Designing a nanobody against Modifier of suppressor tRNAs

This site poses a mixed chemical problem. Its strands expose nonpolar side chains that are favorable to bury, but among and beside them lie lysines, whose charges need water or a polar partner. The binder, a nanobody, has to accommodate both. All structures here are models, and each verdict on stronger, weaker or unchanged binding comes from computation rather than experiment.

Target sequence: MYDVKRVIEICEEAYEKVEVVDMGNYTKIKTFYTKVCFFDEPCEMVCEYIVGVMESGIVVTRFKDKRMMVFKTIEEFSYWVGA

Starting nanobody: QVQLVESGGGLVQPGGSLRLSCAASGFTFSDLDMNWYRQVPGQGLEWVTSISPDGGTTYADSVKGRFTVSRDNPKSTVSLQMNSLKPEDTGVYYCMANNDDDIDGFHWGQGTQVTVSS

This is the structural model for those sequences.
């Protein structure tokens, strides 16, 4: 069992905004960043990564990307986030 | 509300066959990439196979030629026919739905246990 609270904390420290959704069988964490603004263009936040805390691993996809990264430990996930 | 439910797992001898099923509800099934992953004991999740909305299939090298994925869009189901099963195929098999145009577009099932043992 992964410490979901710790994974959320890592995401909150690394990303501008996170949204946490309880899916029942896993926790989904959406991470956001502020899109770069040009003159007179409004700034908006967009989703960057979607993190799933599963019993079997911590899974990550980039928004609009089918590829998935899988981490077996919170330490591996934390190292990836810091890189 | 989106749900994926796997079924068809069980105990089988080496060389045997099983057919897994994944029933989807609460979303537009025909637009989704559908996937099978497995959790092998002591290892992380491993991708097994994918099937696109139009029926295109891809397989991990370890299962190619032994496993066949199919979908029935009217019934909102994906099936995985597993032949020539080996002990290393033992694990929990998860169905996963992915829509790369939708921020909420991936969902995971609860899993079904497959055990290949004498």
């Amino acid at each position: 069992m992964y410490d979901v609270k710790r994974v959320i904390e890592i995401c909150e420290e690394a990303y501008e905004k996170v949204e946490v959704v309880d899916m029942g069988n896993y926790t989904k964490i959406k991470t956001f960043y502020t899109k770069v603004c040009f003159f007179d263009e409004p700034c908006e936040m967009v989703c960057e990564y979607i993190v799933g805390v599963m019993e079997s691993g911590i899974v990550v996809t980039r928004f609009k990307d089918k590829r998935m990264m899988v981490f077996k430990t919170i330490e591996e996930f934390s190292y990836w986030v810091g890189a | 509300q989106v749900q994926l439910v796997e079924s068809g797992g069980g105990l089988v001898q080496p060389g045997g066959s099983l057919r897994l099923s994944c029933a989807a509800s609460g979303f537009t099934f025909s637009d989704l990439d559908m996937n099978w992953y497995r959790q092998v004991p002591g290892q992380g999740l491993e991708w097994v196979t994918s099937i696109s909305p139009d029926g295109g299939t891809t397989y991990a090298d370890s299962v190619k030629g032994r496993f066949t994925v199919s979908r029935d869009n009217p019934k909102s189901t994906v099936s995985l026919q597993m032949n020539s099963l080996k002990p290393e195929d033992t694990g929990v098999y998860y169905c996963m739905a992915n829509n790369d145009d939708d921020i909420d577009g991936f969902h995971w099932g609860q899993g079904t246990q497959v055990t290949v043992s004498s």

Residues are numbered sequentially along each chain, not by an antibody scheme. At the start, the binder's CDR3 loop makes most of the contacts, helped by D33 in CDR1 and several framework residues. Each round makes substitutions in the current lead and is compared with it.

Round 1. What do D100Y and D101Y do in CDR3? Binder D100 rests against target K64 and K66, while D101 has no lasting contact. Result: Predicted affinity rises, and this pair is carried forward. Y100 packs against target K64, D65 and K66 and shares a backbone hydrogen bond with K64, whereas Y101 only grazes F63 and K64. Binder N98 gains a hydrogen bond to the target K66 backbone, and binder I103 loses touch with target F63. A closer fit along this target loop may explain the gain, though neither tyrosine is tested alone.

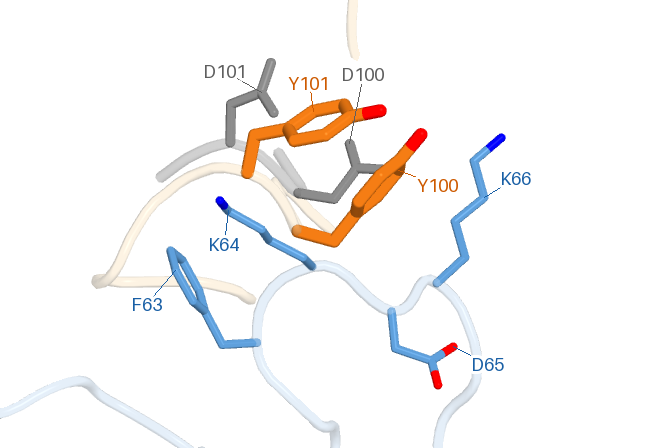
D100Y and D101Y beside target F63, K64, D65 and K66, with old side chains in gray, new ones in orange and target residues in blue. Throughout, dashed lines are the polar contacts of just the one model drawn; the description keeps to bonds found in a majority of the models.

Round 2. How do N98D and H107W fare? Binder N98 hydrogen-bonds to the target K66 backbone, and H107 brushes target M23, Y26 and K28. Result: The variant is far inferior by the score, with no reliable binding pose. Aspartate lacks asparagine's hydrogen-bond donor, which could matter here, but the tryptophan's share is unknown.

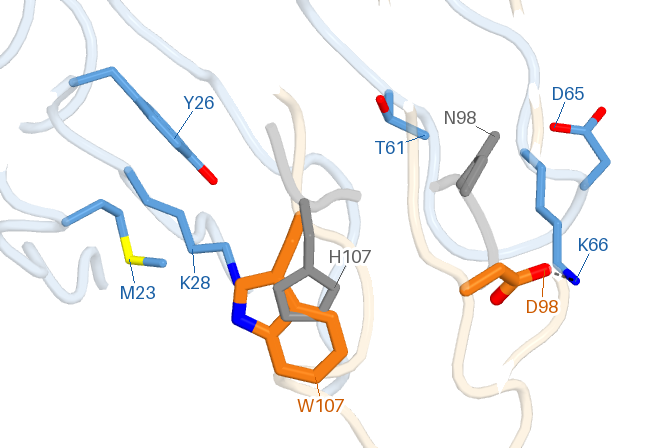
N98D and H107W with target M23, Y26, K28 and K66.

Round 3. What follows from N98E and F106N? Binder N98 bonds to the target K66 backbone. F106 nestles among target Y26, K28, I50, V51, G52, V59, T61 and M68, with a backbone hydrogen bond to K28. Result: The pair is predicted to weaken binding greatly, and its placement is uncertain. A small polar amide probably cannot replace a ring on this largely nonpolar patch, and position 98 again loses its donor.

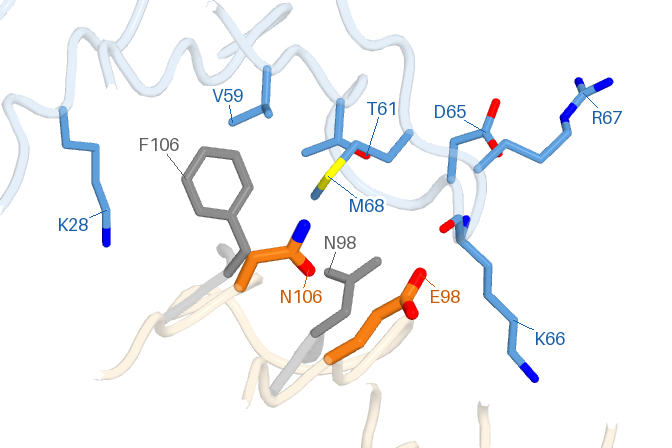
F106N and N98E overlaid on the earlier design's pose, near target K28, V59, T61, K66 and M68.

Round 4. What is the effect of Y100K and I103P? Binder Y100 lies along target K64 to K66, and I103 sits against target F32 and C47. Result: The design underperforms in silico and has no dependable pose. Lysine may be repelled by the target's lysines, while proline could distort the loop.

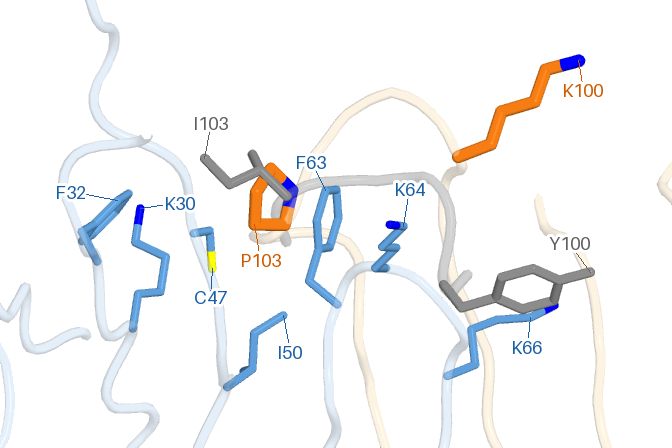
I103P and Y100K with target F32, C47, K64 and K66.

Round 5. How does the binder respond to N98D and Y100D? Binder N98 and Y100 both hydrogen-bond to the backbone of the target's K64 to K66 stretch. Result: Predicted affinity falls, and the model cannot place the binder with confidence. All three variants with an acid at 98 have done poorly, suggesting that nearby lysines alone do not make an acid welcome.

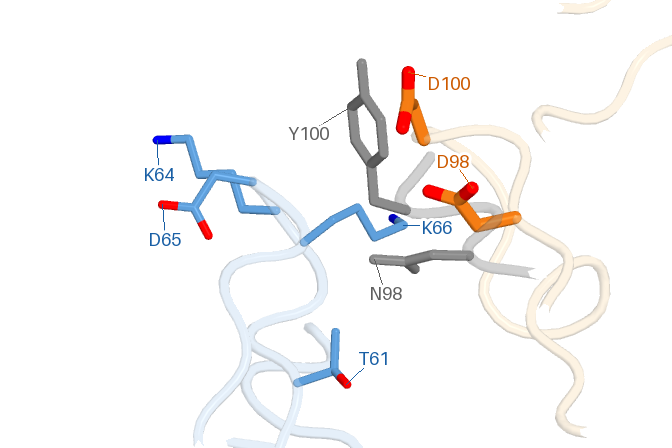
Y100D and N98D with target K64, D65 and K66.

Round 6. What happens with F106W and H107W? Binder F106 covers the patch around target I50 and V59, while H107 skims target M23, Y26 and K28. Result: The pair is predicted to strengthen binding and joins the current lead. W106 packs against target Y26, I50, V51, G52, V59 and T61 and keeps the backbone bond to K28. W107 touches as lightly as the histidine did. Binder Y37 meets target M68 and binder W108 gains a backbone bond to target Y26, while binder N98 loses its bond to target K66. The larger ring at 106 plausibly fills the patch better, although the two effects are not separated. W107 is evidently tolerated here, which shifts suspicion in round 2 toward D98.

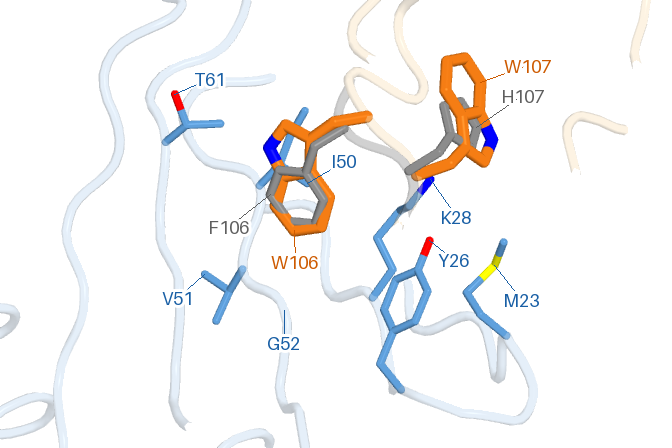
F106W and H107W with target M23, Y26, K28, I50, V51, G52 and T61.

Round 7. Where do G105E and W106Y lead? Binder G105 just reaches target I50, and W106 lies on the adjoining nonpolar patch. Result: The substitutions are predicted to diminish binding sharply, leaving no trustworthy pose. Glutamate may crowd a spot suited to glycine, or tyrosine may bury its hydroxyl without a partner.

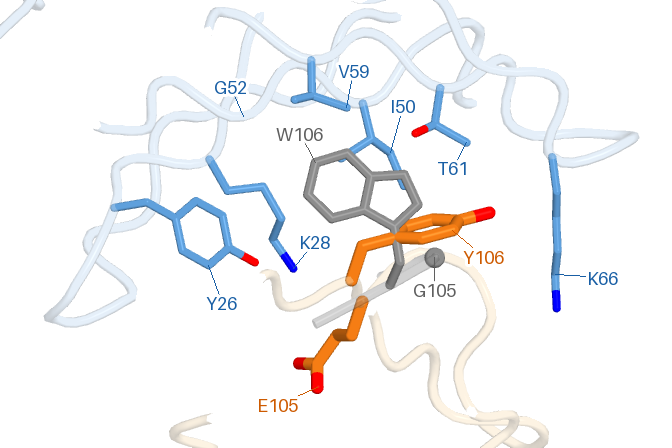
W106Y and G105E with target Y26, K28, I50, V59 and T61.

Round 8. What comes of M96W and I103L? Binder M96 lightly touches target M68, and I103 contacts target F32 and C47. Result: Predicted affinity falls steeply, and no convincing pose emerges. Tryptophan may be too bulky at 96, and leucine, though as greasy as isoleucine, branches differently and may fit less well.

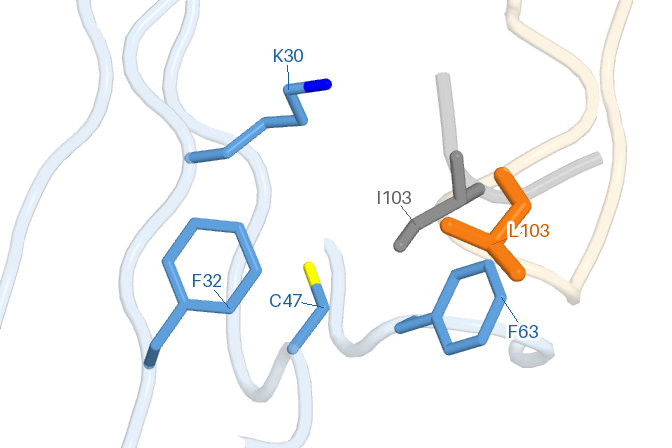
I103L overlaid on the earlier design's pose, near target K30, F32, C47 and F63.

Round 9. How do Y100R and D102N perform? In the current lead, binder Y100 leans on target K64, and D102 grazes target F63. Result: The variant underperforms badly in silico, without a settled pose. Both changes make the loop more positive, which probably suits this lysine-rich surface poorly.

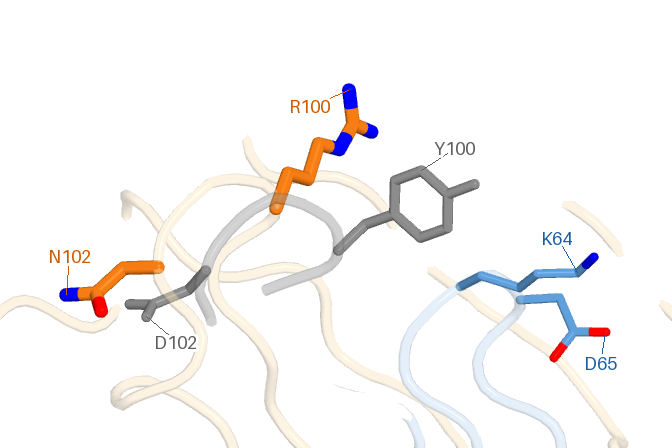
Y100R and D102N with target K64 and D65.

Round 10. What do Y100Q and D102F bring? Binder Y100 contacts target K64, while D102 is only fleetingly against target F63. Result: This design is far inferior by the score, and its pose is unresolved. The contacts offer little explanation, though D102 might contribute through overall charge or loop shape.

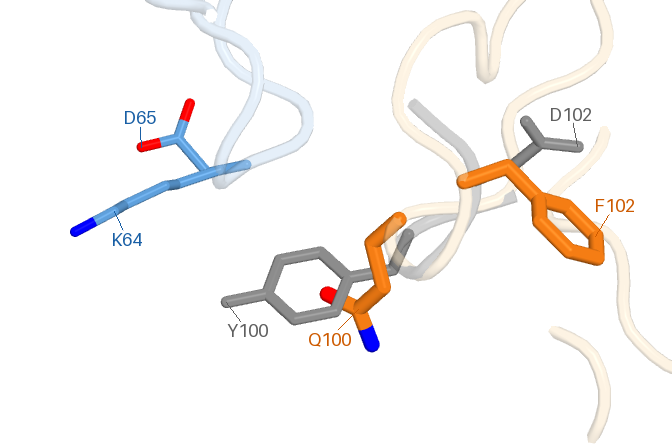
Y100Q and D102F with target K64 and D65.

Round 11. What is the effect of I103L and D104F? Binder I103 rests on target F32 and C47. D104 forms a salt bridge with target K30 and a backbone hydrogen bond to K28. Result: Predicted affinity falls a long way, with no credible pose. Phenylalanine cannot pair with the charge of target K30, a likely cost, but the leucine may contribute too.

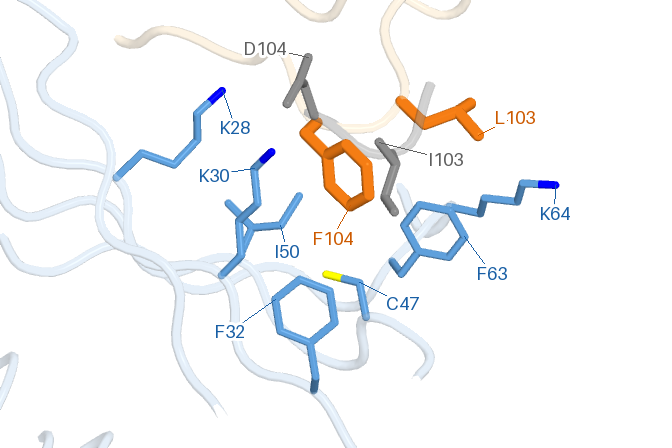
D104F and I103L with target K28, K30, F32 and C47.

Round 12. How does I103L fare alongside D104Y? The residues replaced again meet target F32 and C47 at position 103, and target K28 and K30 at 104. Result: The pair is predicted to weaken binding severely, and the docking is unreliable. A hydroxyl is probably no substitute for a carboxylate, although the recurring leucine clouds the comparison.

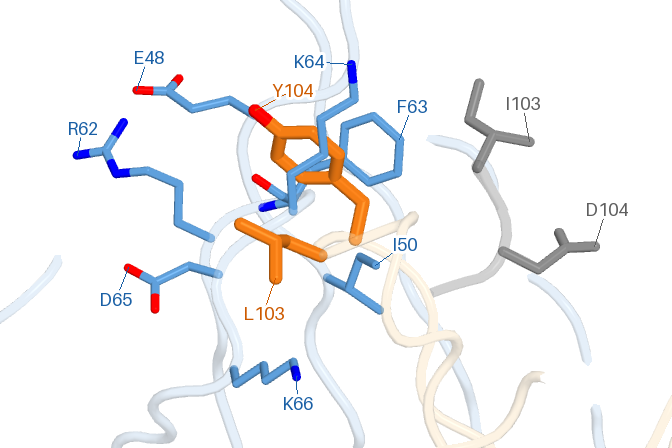
D104Y and I103L overlaid on the earlier design's pose, near target E48, I50, F63 and K64.

Round 13. What follows from Y100F and D104S? Binder Y100 touches target K64, and D104 pairs with target K30. Result: The variant is much inferior by the score and lacks a well-defined pose. Binder I103 is intact this time and Y100F removes only a hydroxyl, so losing the acid at 104 is the likelier cause.

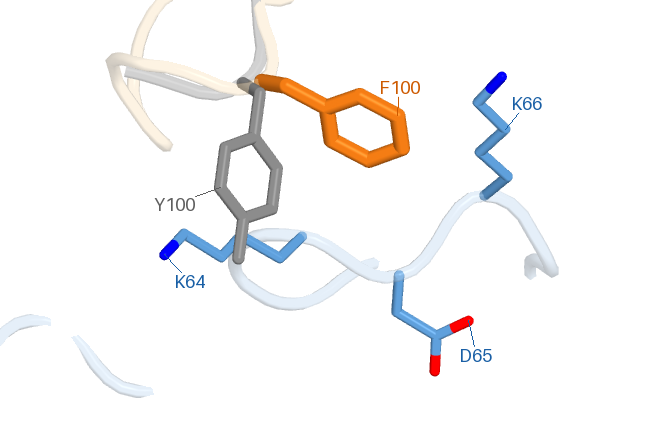
Y100F with target K64, D65 and K66.

Round 14. What happens with D33N and Y100F? Binder D33 makes a salt bridge with target K66, and Y100 rests on target K64. Result: The pair is predicted to diminish binding. N33 has no persistent contact, F100 shifts onto target K66, and binder W108 leaves target V59. The lost charge pair is a plausible cause. Since F100 also appears in this milder setback, the case against D104S in round 13 grows.

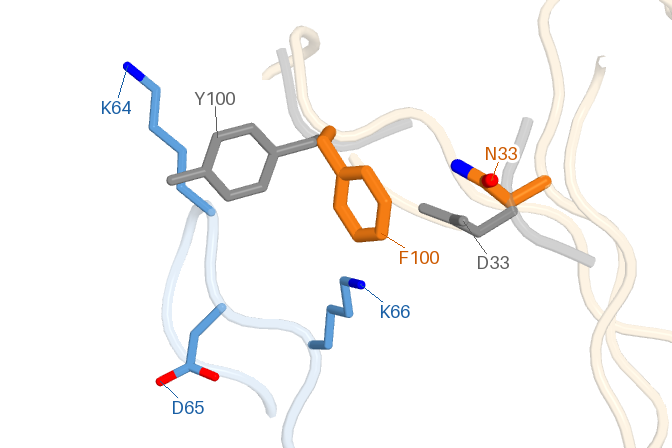
Y100F and D33N with target K64, D65 and K66.

Round 15. Where do I103F and D104S lead? Binder I103 packs against target F32 and C47, next to the bridge between binder D104 and target K30. Result: Predicted affinity falls sharply, and the binder finds no clear placement. Serine again removes the charge at 104, so any penalty from the larger ring at 103 cannot be judged separately.

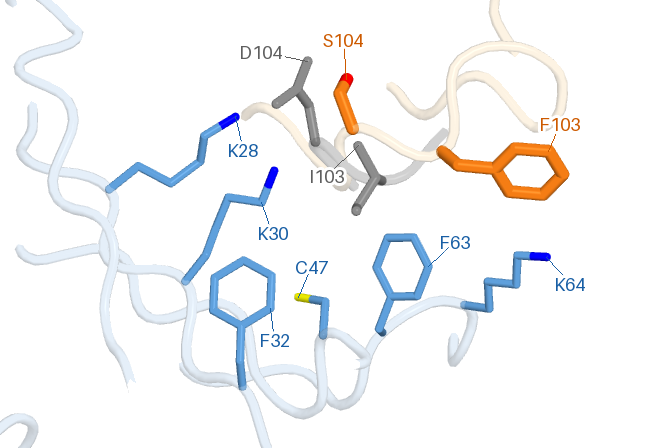
I103F and D104S with target K28, K30, F32 and C47.

Round 16. How do L32N and Y100D perform? Binder L32, in CDR1, has no sustained target contact, and Y100 lies against target K64. Result: The variant outperforms in silico and becomes the current lead. D100 packs against target K64 and K66, N32 remains out of contact, and binder Y37 loses target M68. An acid may complement these lysines, though no salt bridge is seen, and any effect of N32 is presumably indirect. Position 100 is back to its starting residue, so the tyrosine from round 1 is dispensable in this setting.

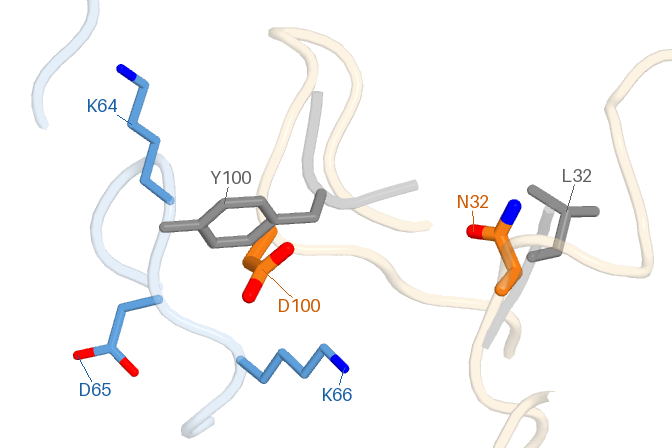
Y100D and L32N with target K64, D65 and K66.

Round 17. What do D100G and I103V do? Binder D100 contacts target K64 and K66, and I103 contacts target F32 and C47. Result: The design underperforms heavily in silico, with no secure pose. Both substitutions trim side chains that touch the target, and glycine may also loosen the loop.

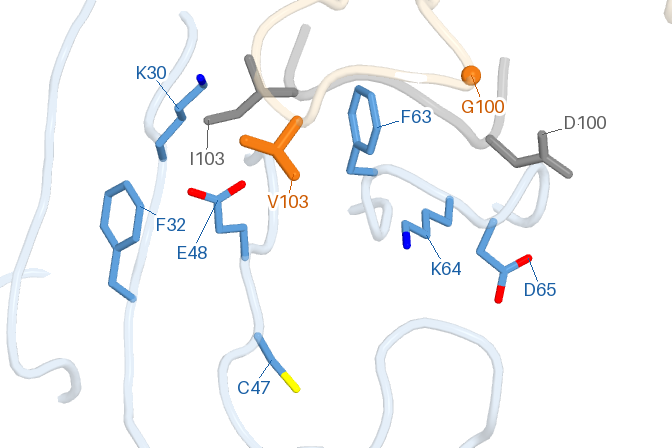
I103V and D100G with target F32, C47, K64 and D65.

The best design overall comes from round 16 and carries L32N, D101Y, F106W and H107W. It is far superior to the start by the score, and its predicted interface is moderately confident.

Final nanobody: QVQLVESGGGLVQPGGSLRLSCAASGFTFSDNDMNWYRQVPGQGLEWVTSISPDGGTTYADSVKGRFTVSRDNPKSTVSLQMNSLKPEDTGVYYCMANNDYDIDGWWWGQGTQVTVSS

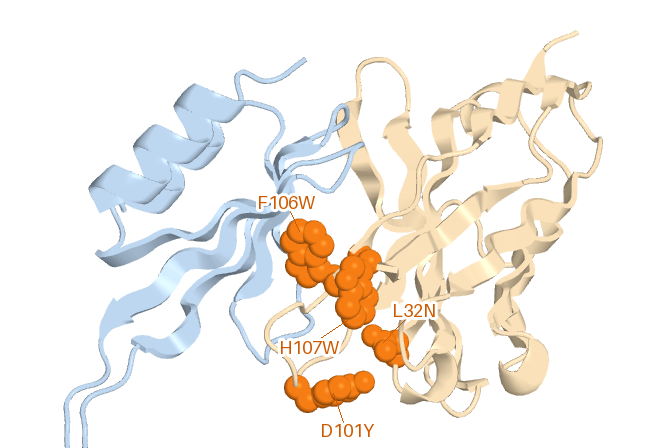
The whole final complex, with the target in pale blue, the binder in pale orange and side chains that differ from the start as orange spheres.

What does this target want? The predictions favor a large aromatic side chain at binder 106, with tryptophan in the best design, on the patch around target Y26, I50, V59 and M68. They favor isoleucine at binder 103 against target F32 and C47, and acids at binder 104 and 33 to pair with target K30 and K66. Binder 100 accepts aspartate or tyrosine beside target K64. The framework extends the interface: W108 covers target Y26, M54, V59 and M68, the backbones of W108 and G109 bond to target Y26 and N25, and Q39 and L45 rest on target S56.

The predictions argue against positive charge at binder 100, acids at 98, a small polar residue at 106, and replacing I103 or the salt-bridging aspartates. They also counsel caution at the lightly touching binder positions 96, 102 and 105. Because every round changes two residues, each of these preferences remains an inference.